The starting design was a nanobody set against the helices of a DUF86 domain-containing protein from Bacillales. All structures and outcomes here were computed, with each effect judged from a predicted interface and nothing measured in a laboratory. Both chains are numbered sequentially, without antibody conventions.

Target: MARHTAKGKRFEGLIERADKALDNGYCIEASTIYYAILEERLISVLTKFGCTIDRWQKMHYCINKLKTLTATNSLARAAFDTSLLDTMDAWRDRRNEVIHDFAKMDIPYNDIEEWAKEGKSLLRQFNAAAMRLKKRIS

Starting nanobody: QVQLQESGGGLVQPGGSLRLSCAASGFTISSSFLRWYRQAPGEEREFVAFIAGKENYKNYADSVKGRFTISRDNGKNTLYLQMNSLKPEDTAVYFCVADIGEFDDSWGQGTQVTVSS

The two are predicted to dock like this:
Amino acid sequence: MARHTAKGKRFEGLIERADKALDNGYCIEASTIYYAILEERLISVLTKFGCTIDRWQKMHYCINKLKTLTATNSLARAAFDTSLLDTMDAWRDRRNEVIHDFAKMDIPYNDIEEWAKEGKSLLRQFNAAAMRLKKRIS
Amino acid sequence: QVQLQESGGGLVQPGGSLRLSCAASGFTISSSFLRWYRQAPGEEREFVAFIAGKENYKNYADSVKGRFTISRDNGKNTLYLQMNSLKPEDTAVYFCVADIGEFDDSWGQGTQVTVSS
Repeated sequence: MARHTAKGKRFEGLIERADKALDNGYCIEASTIYYAILEERLISVLTKFGCTIDRWQKMHYCINKLKTLTATNSLARAAFDTSLLDTMDAWRDRRNEVIHDFAKMDIPYNDIEEWAKEGKSLLRQFNAAAMRLKKRIS
Repeated sequence: QVQLQESGGGLVQPGGSLRLSCAASGFTISSSFLRWYRQAPGEEREFVAFIAGKENYKNYADSVKGRFTISRDNGKNTLYLQMNSLKPEDTAVYFCVADIGEFDDSWGQGTQVTVSS
């Protein structure tokens, strides 16, 4: 048994909380959690390939780093679709707009809900890609 | 309990060679992302080399390409770094690193490599 499970168990619990929040209409809470976990999963993948990610480097940098890796590393290319990575970046880019406009009450609730559901879907898709990566090296 | 233990460091002349070993216990290296890092005094840790997968996918930092070779022996559960044509700038503590969970890495304690005239 590895001494690794505290962070992984915490993220499993956070995903469950995010899913419940989404089901109950707390879309900003859910999306914030999906965003945080997606960023940490990006960092985890990059670290496995030997990248060093400093804490000021944000999700945009991590997505671009992984895209560069897929161009030069066939293992990364086999696991990660650049279309998924581009969609994640577009979703990330919209985060500041959504959160800012929510605070001003300038965005319809349905648009916030759609953005939140997209975050859940992207997290699920990225998790599947990371699992395919692990299977390829087993 | 997961452990990584480096060995094979030492003092060597410029142009010389060393082979570092990293013995793993408590997990199987054949299913891990395996890396070497190094850290010189006053500097941040620097990526050196990576190996993973049945096909032994490898990658190296630009500063060591052509001089260092990463390899592993899954039967001995051991990771290696063959370092040739060593330069004074290769002087550092070298660490082996393995993923032991989705968000967790295990680090060895490090082995000192000193390249000096």

The nanobody's Phe33, in CDR1, lay against the target's Lys48, Phe49, Leu133 and Ile137, while Arg35 hydrogen-bonded to the backbone of target Thr47. From CDR2, Phe50 met target Lys48 and Phe49, and Tyr57 reached Ser74 and Leu75. CDR3 supplied salt bridges, from Asp99 to target Lys48 and Lys134 and from Glu102 to Arg41, and placed Phe103 near target Phe11. Each candidate was made from, and compared with, the best design so far, called the baseline. Mutated residues always belong to the nanobody, and the partners they touch belong to the target.

The first candidate changed glycine 101 and aspartate 104, both in CDR3, to asparagine. Gly101 had only grazed Lys48, while Asp104 had touched His4 and hydrogen-bonded to the backbone of Thr5. The pair was predicted to be deleterious. Both asparagines bonded to the backbone of His4, and the nanobody's Phe103 lost its side-chain contact with Ser44. Losing either glycine's flexibility or aspartate's charge could have been responsible.

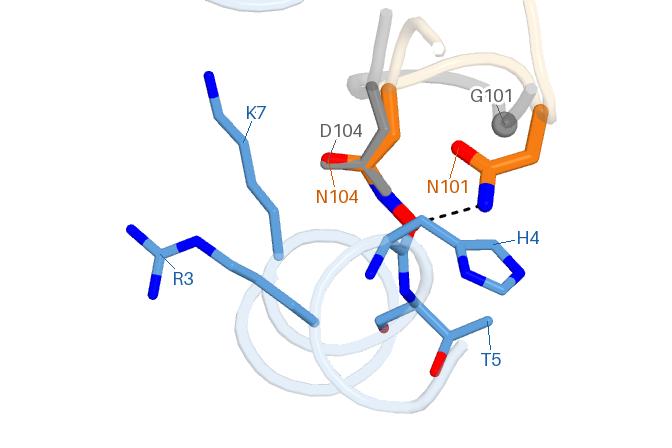
Glycine 101 and aspartate 104 to asparagine near target Arg3, His4, Thr5 and Lys7, with old side chains in gray, new ones in orange and target residues in blue. Dashes in these pictures mark polar contacts in a single prediction; the text counts only contacts that most of the models share.

Tyrosine 57 to serine replaced the CDR2 ring that had rested on Ser74 and Leu75. This mutation was predicted to be beneficial, and it entered the baseline. Serine kept contact with Leu75 and added a hydrogen bond to Asn73. A smaller residue may have fitted this edge of the interface more comfortably.

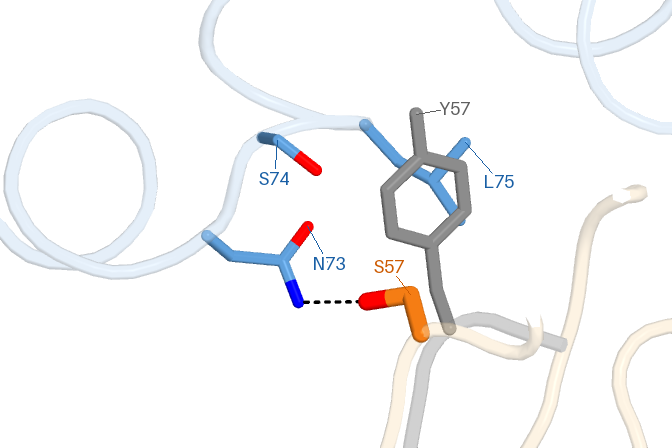
Tyrosine 57 to serine, beside target Asn73, Ser74 and Leu75.

Phenylalanine 33 to lysine altered the CDR1 residue lying among Lys48, Phe49, Leu133 and Ile137. It was predicted to be severely harmful, and the nanobody could no longer be placed reliably. A positive charge was probably a poor match for a largely hydrophobic patch already bordered by lysine.

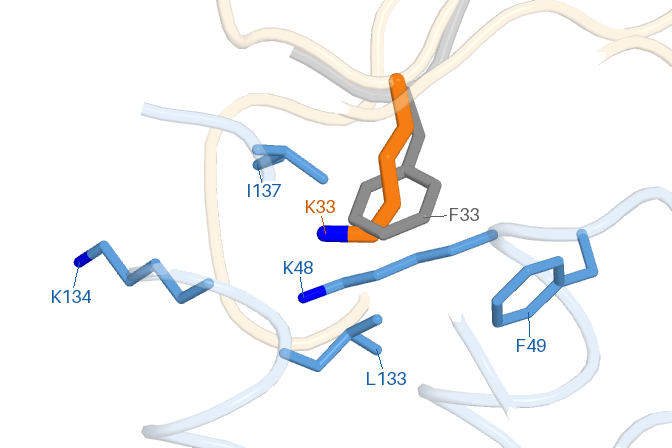
Phenylalanine 33 to lysine, overlaid on the earlier pose with target Lys48, Phe49, Leu133, Lys134 and Ile137.

Arg35, also in CDR1, had lain along Lys48 and bonded to the backbone of Thr47. Changing arginine 35 to threonine was predicted to be strongly deleterious. No dependable arrangement of the complex emerged. Threonine can form hydrogen bonds, but it was presumably too short to reach that backbone.

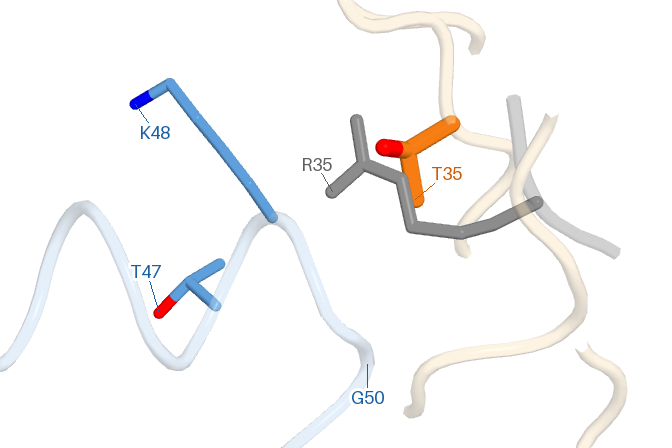
Arginine 35 to threonine, with target Thr47, Lys48 and Gly50.

Aspartate 99 to asparagine came next, at the CDR3 position that formed a salt bridge with Lys48 in this baseline. The mutation was predicted to be harmful. Asparagine still touched Lys48, but the salt bridge was gone. Because the two side chains are nearly the same shape, the comparison pointed to the negative charge as the useful feature.

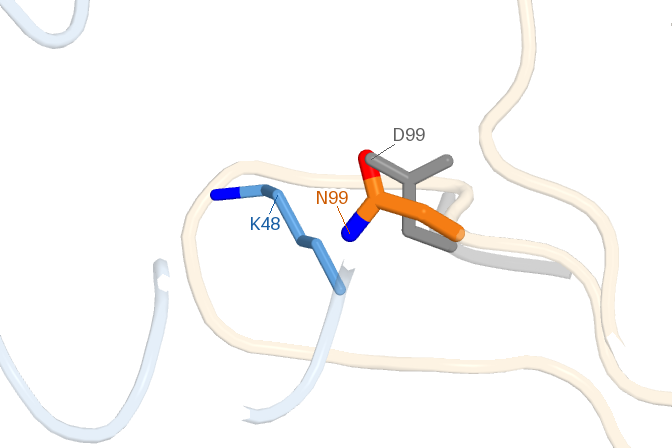
Aspartate 99 to asparagine, next to target Lys48.

One candidate combined serine 31 to glycine in CDR1 with glutamate 102 to leucine in CDR3. In the baseline, Ser31 had brushed Ile137 and Ser138, while Glu102 had paired with Arg41 and bonded through its backbone to Ser44. Together the mutations were predicted to be helpful, and both were carried forward.

The backbone of Gly31 bonded to Lys134. Leu102 lay against Ala130, Met131 and Lys134, with a backbone bond to Lys48. The neighbouring Phe103 left Phe11 and gained backbone bonds to Lys7 and Ser44. New hydrophobic contact may have outweighed the lost salt bridge, although this candidate could not divide the credit between its mutations.

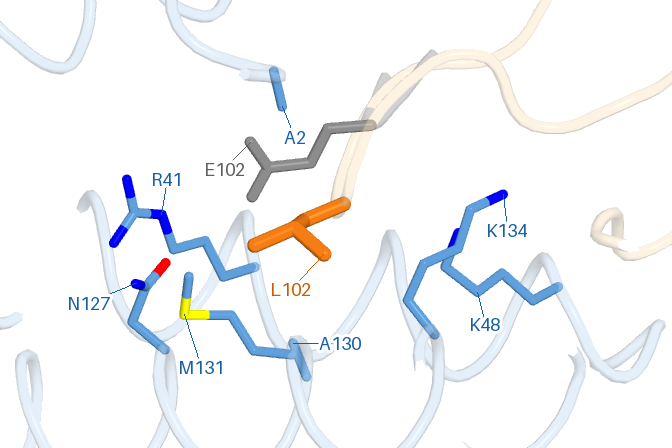
Glutamate 102 to leucine, among target Arg41, Lys48, Asn127, Ala130, Met131 and Lys134.

Serine 57 to leucine returned to the CDR2 residue that bonded to Asn73 and touched Leu75. The effect was predicted to be neutral, so serine stayed. Leucine kept the Leu75 contact without the hydrogen bond, suggesting that the bond contributed little.

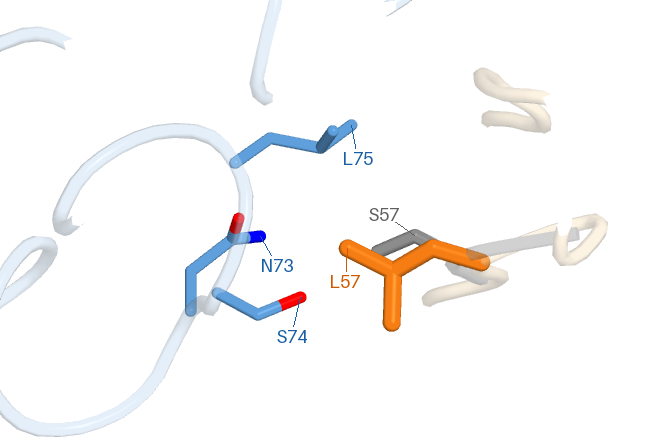
Serine 57 to leucine, beside target Asn73, Ser74 and Leu75.

Next door in CDR2, Asn56 had no consistent partner on the target. Asparagine 56 to aspartate was predicted to be harmless but brought no gain, and it was not kept. Aspartate found no steady partner either, so its charge was probably too distant to matter.

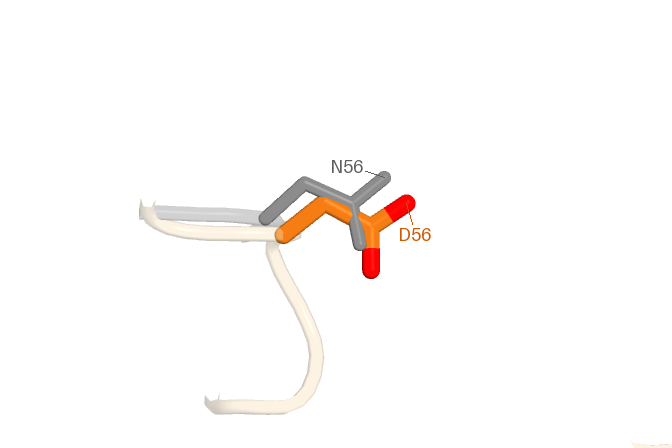
Asparagine 56 to aspartate, with no target residue near enough to draw.

Phenylalanine 33 to tryptophan enlarged the CDR1 ring, which by now touched Leu75 as well as Lys48, Phe49, Leu133 and Ile137. This candidate was predicted to be neutral, and the baseline stood. Tryptophan retained those partners and bonded to the backbone of Lys48. Elsewhere, the nanobody's Asp105 gained a salt bridge with Lys48, but Arg35 came close to that lysine's like charge and Ser57 lost its contacts. The patch seemed to accept either aromatic ring, with gains and losses roughly cancelling.

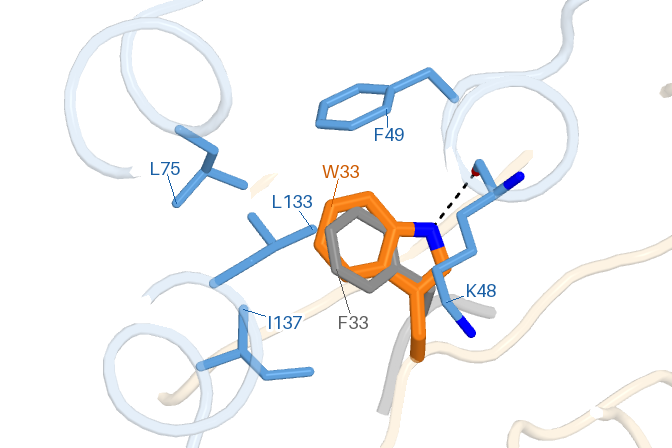
Phenylalanine 33 to tryptophan, among target Lys48, Phe49, Leu75, Leu133 and Ile137.

Aspartate 99 to tyrosine replaced the CDR3 carboxylate, which in this baseline bridged to both Lys48 and Lys134. The mutation was predicted to be highly deleterious, leaving the nanobody's position uncertain. As with asparagine, the loss of a counter-charge for the lysines was a likely cause.

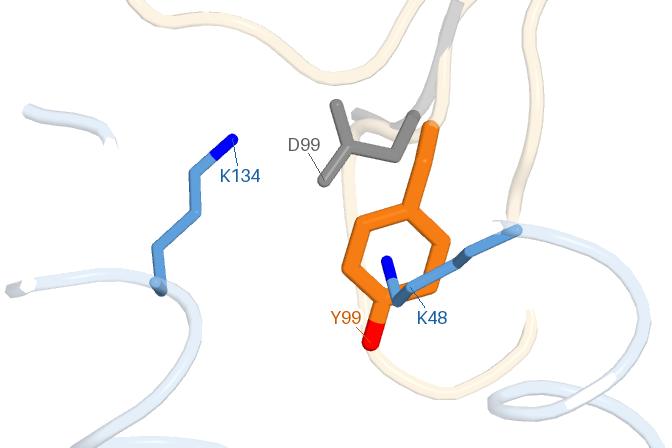
Aspartate 99 to tyrosine, overlaid on the earlier pose with target Lys48 and Lys134.

In CDR1, glycine 31 to alanine was paired with serine 32 to alanine. Gly31 had made a backbone bond to Lys134, and Ser32 had lightly touched Lys134 and Ile137. Modest as they looked, the mutations were predicted to be very harmful. The backbone bond disappeared, and the alanines only skimmed the target's C-terminal end around Ile137. The loop may have settled differently, but these contacts did not explain so large an effect or identify which mutation caused it.

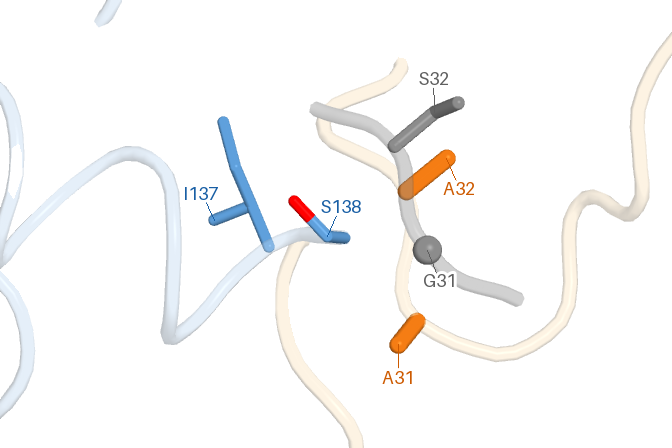
Glycine 31 and serine 32 to alanine near target Ile137 and Ser138, with the earlier nanobody overlaid on the new pose.

Aspartate 99 to alanine cut the partner of Lys48 and Lys134 down to a methyl group. It was predicted to be strongly deleterious, and the complex had no trustworthy geometry. Alanine was unlikely to crowd anything, which strengthened the inference that the missing charge mattered.

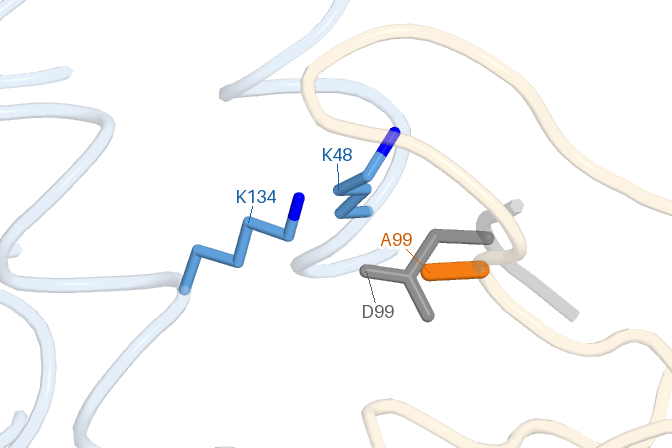
Aspartate 99 to alanine, with target Lys48 and Lys134.

Another candidate joined phenylalanine 50 to tryptophan in CDR2 with leucine 102 to phenylalanine in CDR3. Phe50 had leaned on Phe49, and Leu102 on Ala130, Met131 and Lys134. The combination was predicted to be severely harmful. No reliable placement was found. Both side chains had grown, so crowding was plausible, but it could not be assigned to either site.

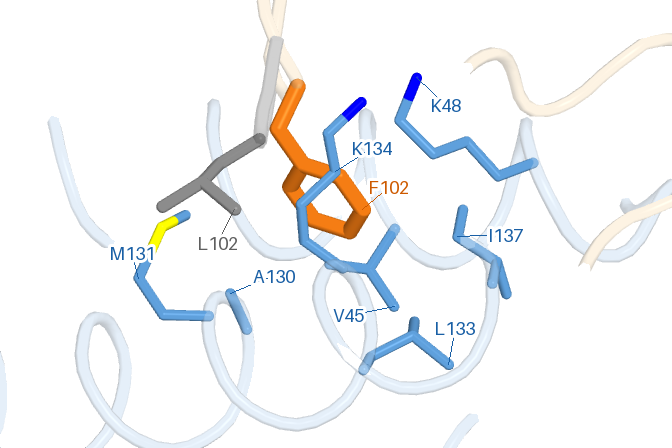
Leucine 102 to phenylalanine, with target Val45, Lys48, Ala130, Met131, Leu133, Lys134 and Ile137.

Serine 57 to aspartate put a charge on the CDR2 residue that met Asn73 and Leu75. This was predicted to be neutral, and serine again remained. Like leucine, aspartate touched Leu75 without bonding to Asn73. Since three quite different side chains fared alike, the earlier gain probably came from removing tyrosine's bulky ring.

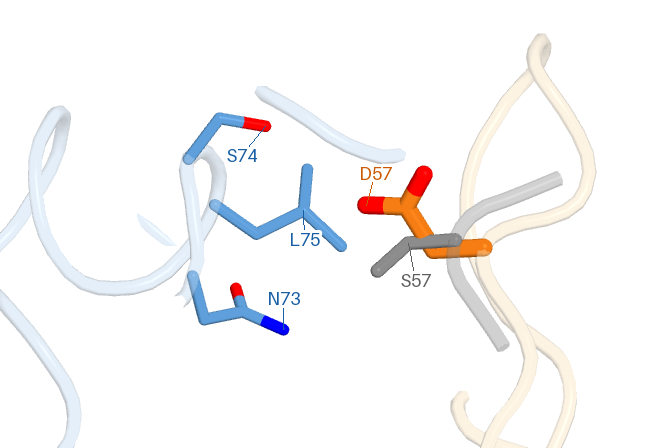
Serine 57 to aspartate, beside target Asn73, Ser74 and Leu75.

Asp105 in CDR3 had made only glancing contact with Thr47. Aspartate 105 to isoleucine was predicted to be harmless, without improving on the baseline, and was set aside. Isoleucine grazed His4 instead. Nearby, the nanobody's Ile100 gained contact with His4, while Asp99 lost its salt bridge to Lys134. The side chain at 105 appeared to matter little, and Lys48 may have been the more important partner of Asp99.

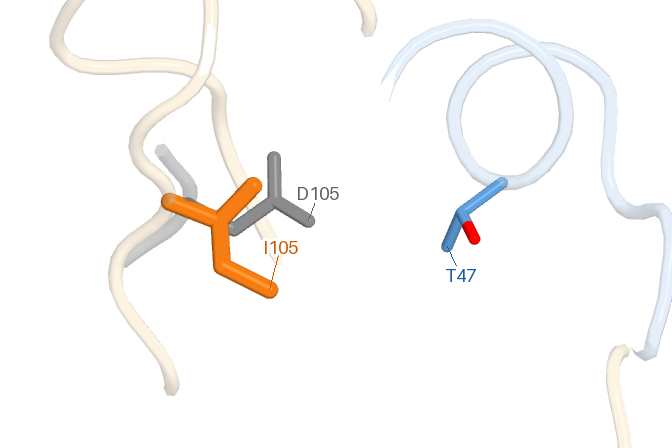
Aspartate 105 to isoleucine, near target Thr47.

Aspartate 99 to tryptophan placed the largest side chain where the carboxylate had paired with Lys48 and Lys134. The mutation was predicted to be deleterious. The nanobody shifted, and tryptophan spread over Lys48, Leu133, Lys134 and Ile137, while the nanobody's Phe33 lost Leu75 and Leu133. The new hydrophobic contact may have partly offset the lost charge, making the penalty milder than with tyrosine or alanine.

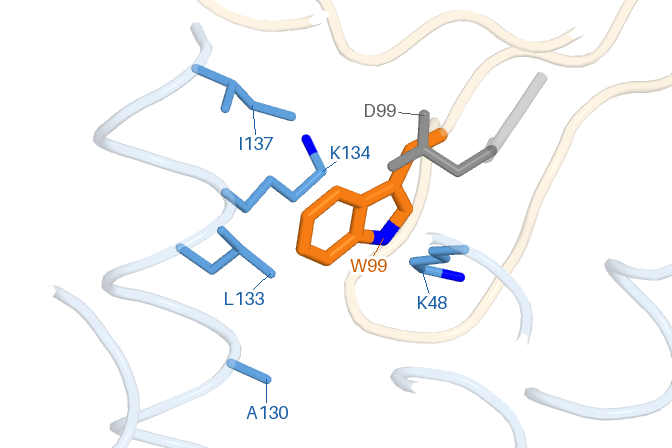
Aspartate 99 to tryptophan, among target Lys48, Ala130, Leu133, Lys134 and Ile137.

Phenylalanine 103 to tryptophan changed the CDR3 ring that sat among Arg41, Ser44, Val45, Phe126, Asn127 and Ala130, with backbone bonds to Lys7 and Ser44. It was predicted to be strongly beneficial and became part of the baseline. Tryptophan gave up Val45 and the Lys7 bond, but kept the other partners and reached Gly8 and Phe11. The nanobody's Val2 and Ile100 also gained contact with His4. The larger ring probably filled the space between the helices more completely, and may have helped settle the target's N-terminus against the nanobody.

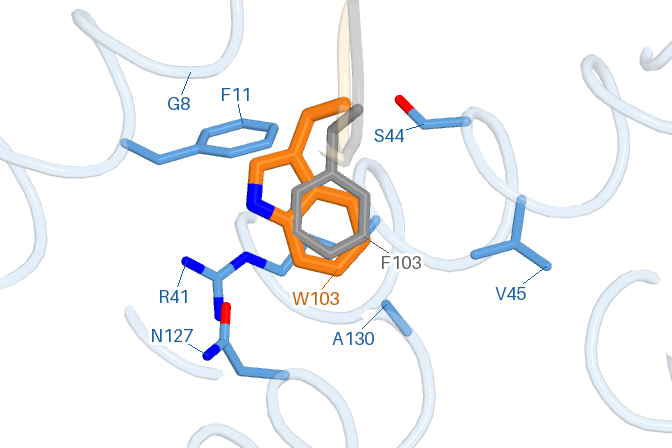
Phenylalanine 103 to tryptophan, among target Gly8, Phe11, Arg41, Ser44, Val45, Asn127 and Ala130.

Leucine 102 to alanine shortened the CDR3 residue that rested on Ala130 and Met131 and bonded through its backbone to Lys48. This was predicted to be harmful, so leucine was retained. The backbone bond survived, but the side-chain contacts did not. Made alone, this mutation suggested that leucine's hydrophobic reach was useful in its own right.

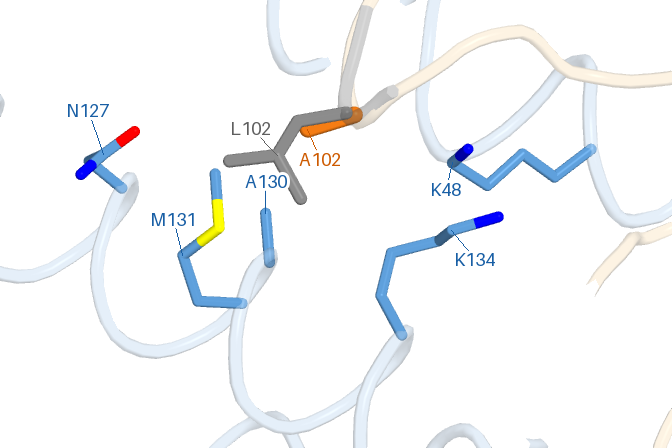
Leucine 102 to alanine, with target Lys48, Asn127, Ala130, Met131 and Lys134.

The best design overall carried serine 31 to glycine, tyrosine 57 to serine, glutamate 102 to leucine and phenylalanine 103 to tryptophan. It was predicted to be far better than the start, with a confidently modelled interface. In that model, the nanobody's Asp104, Asp105, Ser106 and Trp107 also formed hydrogen bonds along the target's N-terminal stretch, from Arg3 to Gly8.

Final nanobody: QVQLQESGGGLVQPGGSLRLSCAASGFTISGSFLRWYRQAPGEEREFVAFIAGKENSKNYADSVKGRFTISRDNGKNTLYLQMNSLKPEDTAVYFCVADIGLWDDSWGQGTQVTVSS

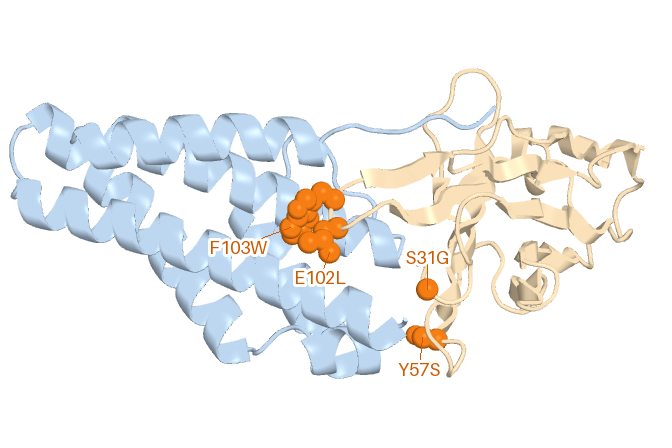
The whole final complex, with the target in pale blue, the nanobody in pale orange and the side chains that differ from the start as orange spheres.

For this target, the predictions favored hydrophobic contacts on its helices arranged around a well-placed negative charge. Nanobody position 103 did best with tryptophan, spanning target Phe11, Arg41, Phe126 and Ala130, and position 102 with leucine against Ala130 and Met131. Position 33 called for an aromatic ring on the Phe49, Leu133 and Ile137 patch. Aspartate at 99, facing Lys48 and Lys134, outperformed every replacement tried, and the long arginine at 35 was favored for reaching the Thr47 backbone. Positions 56 and 105 tolerated the mutations tried, and 57 accepted several residues smaller than tyrosine.

The predictions argued against a positive charge at 33, an uncharged residue at 99, a short side chain at 35 or 102, and tyrosine at 57. They also disfavored three pairs whose members were never separated: asparagines at 101 and 104, alanines at 31 and 32, and larger side chains at both 50 and 102.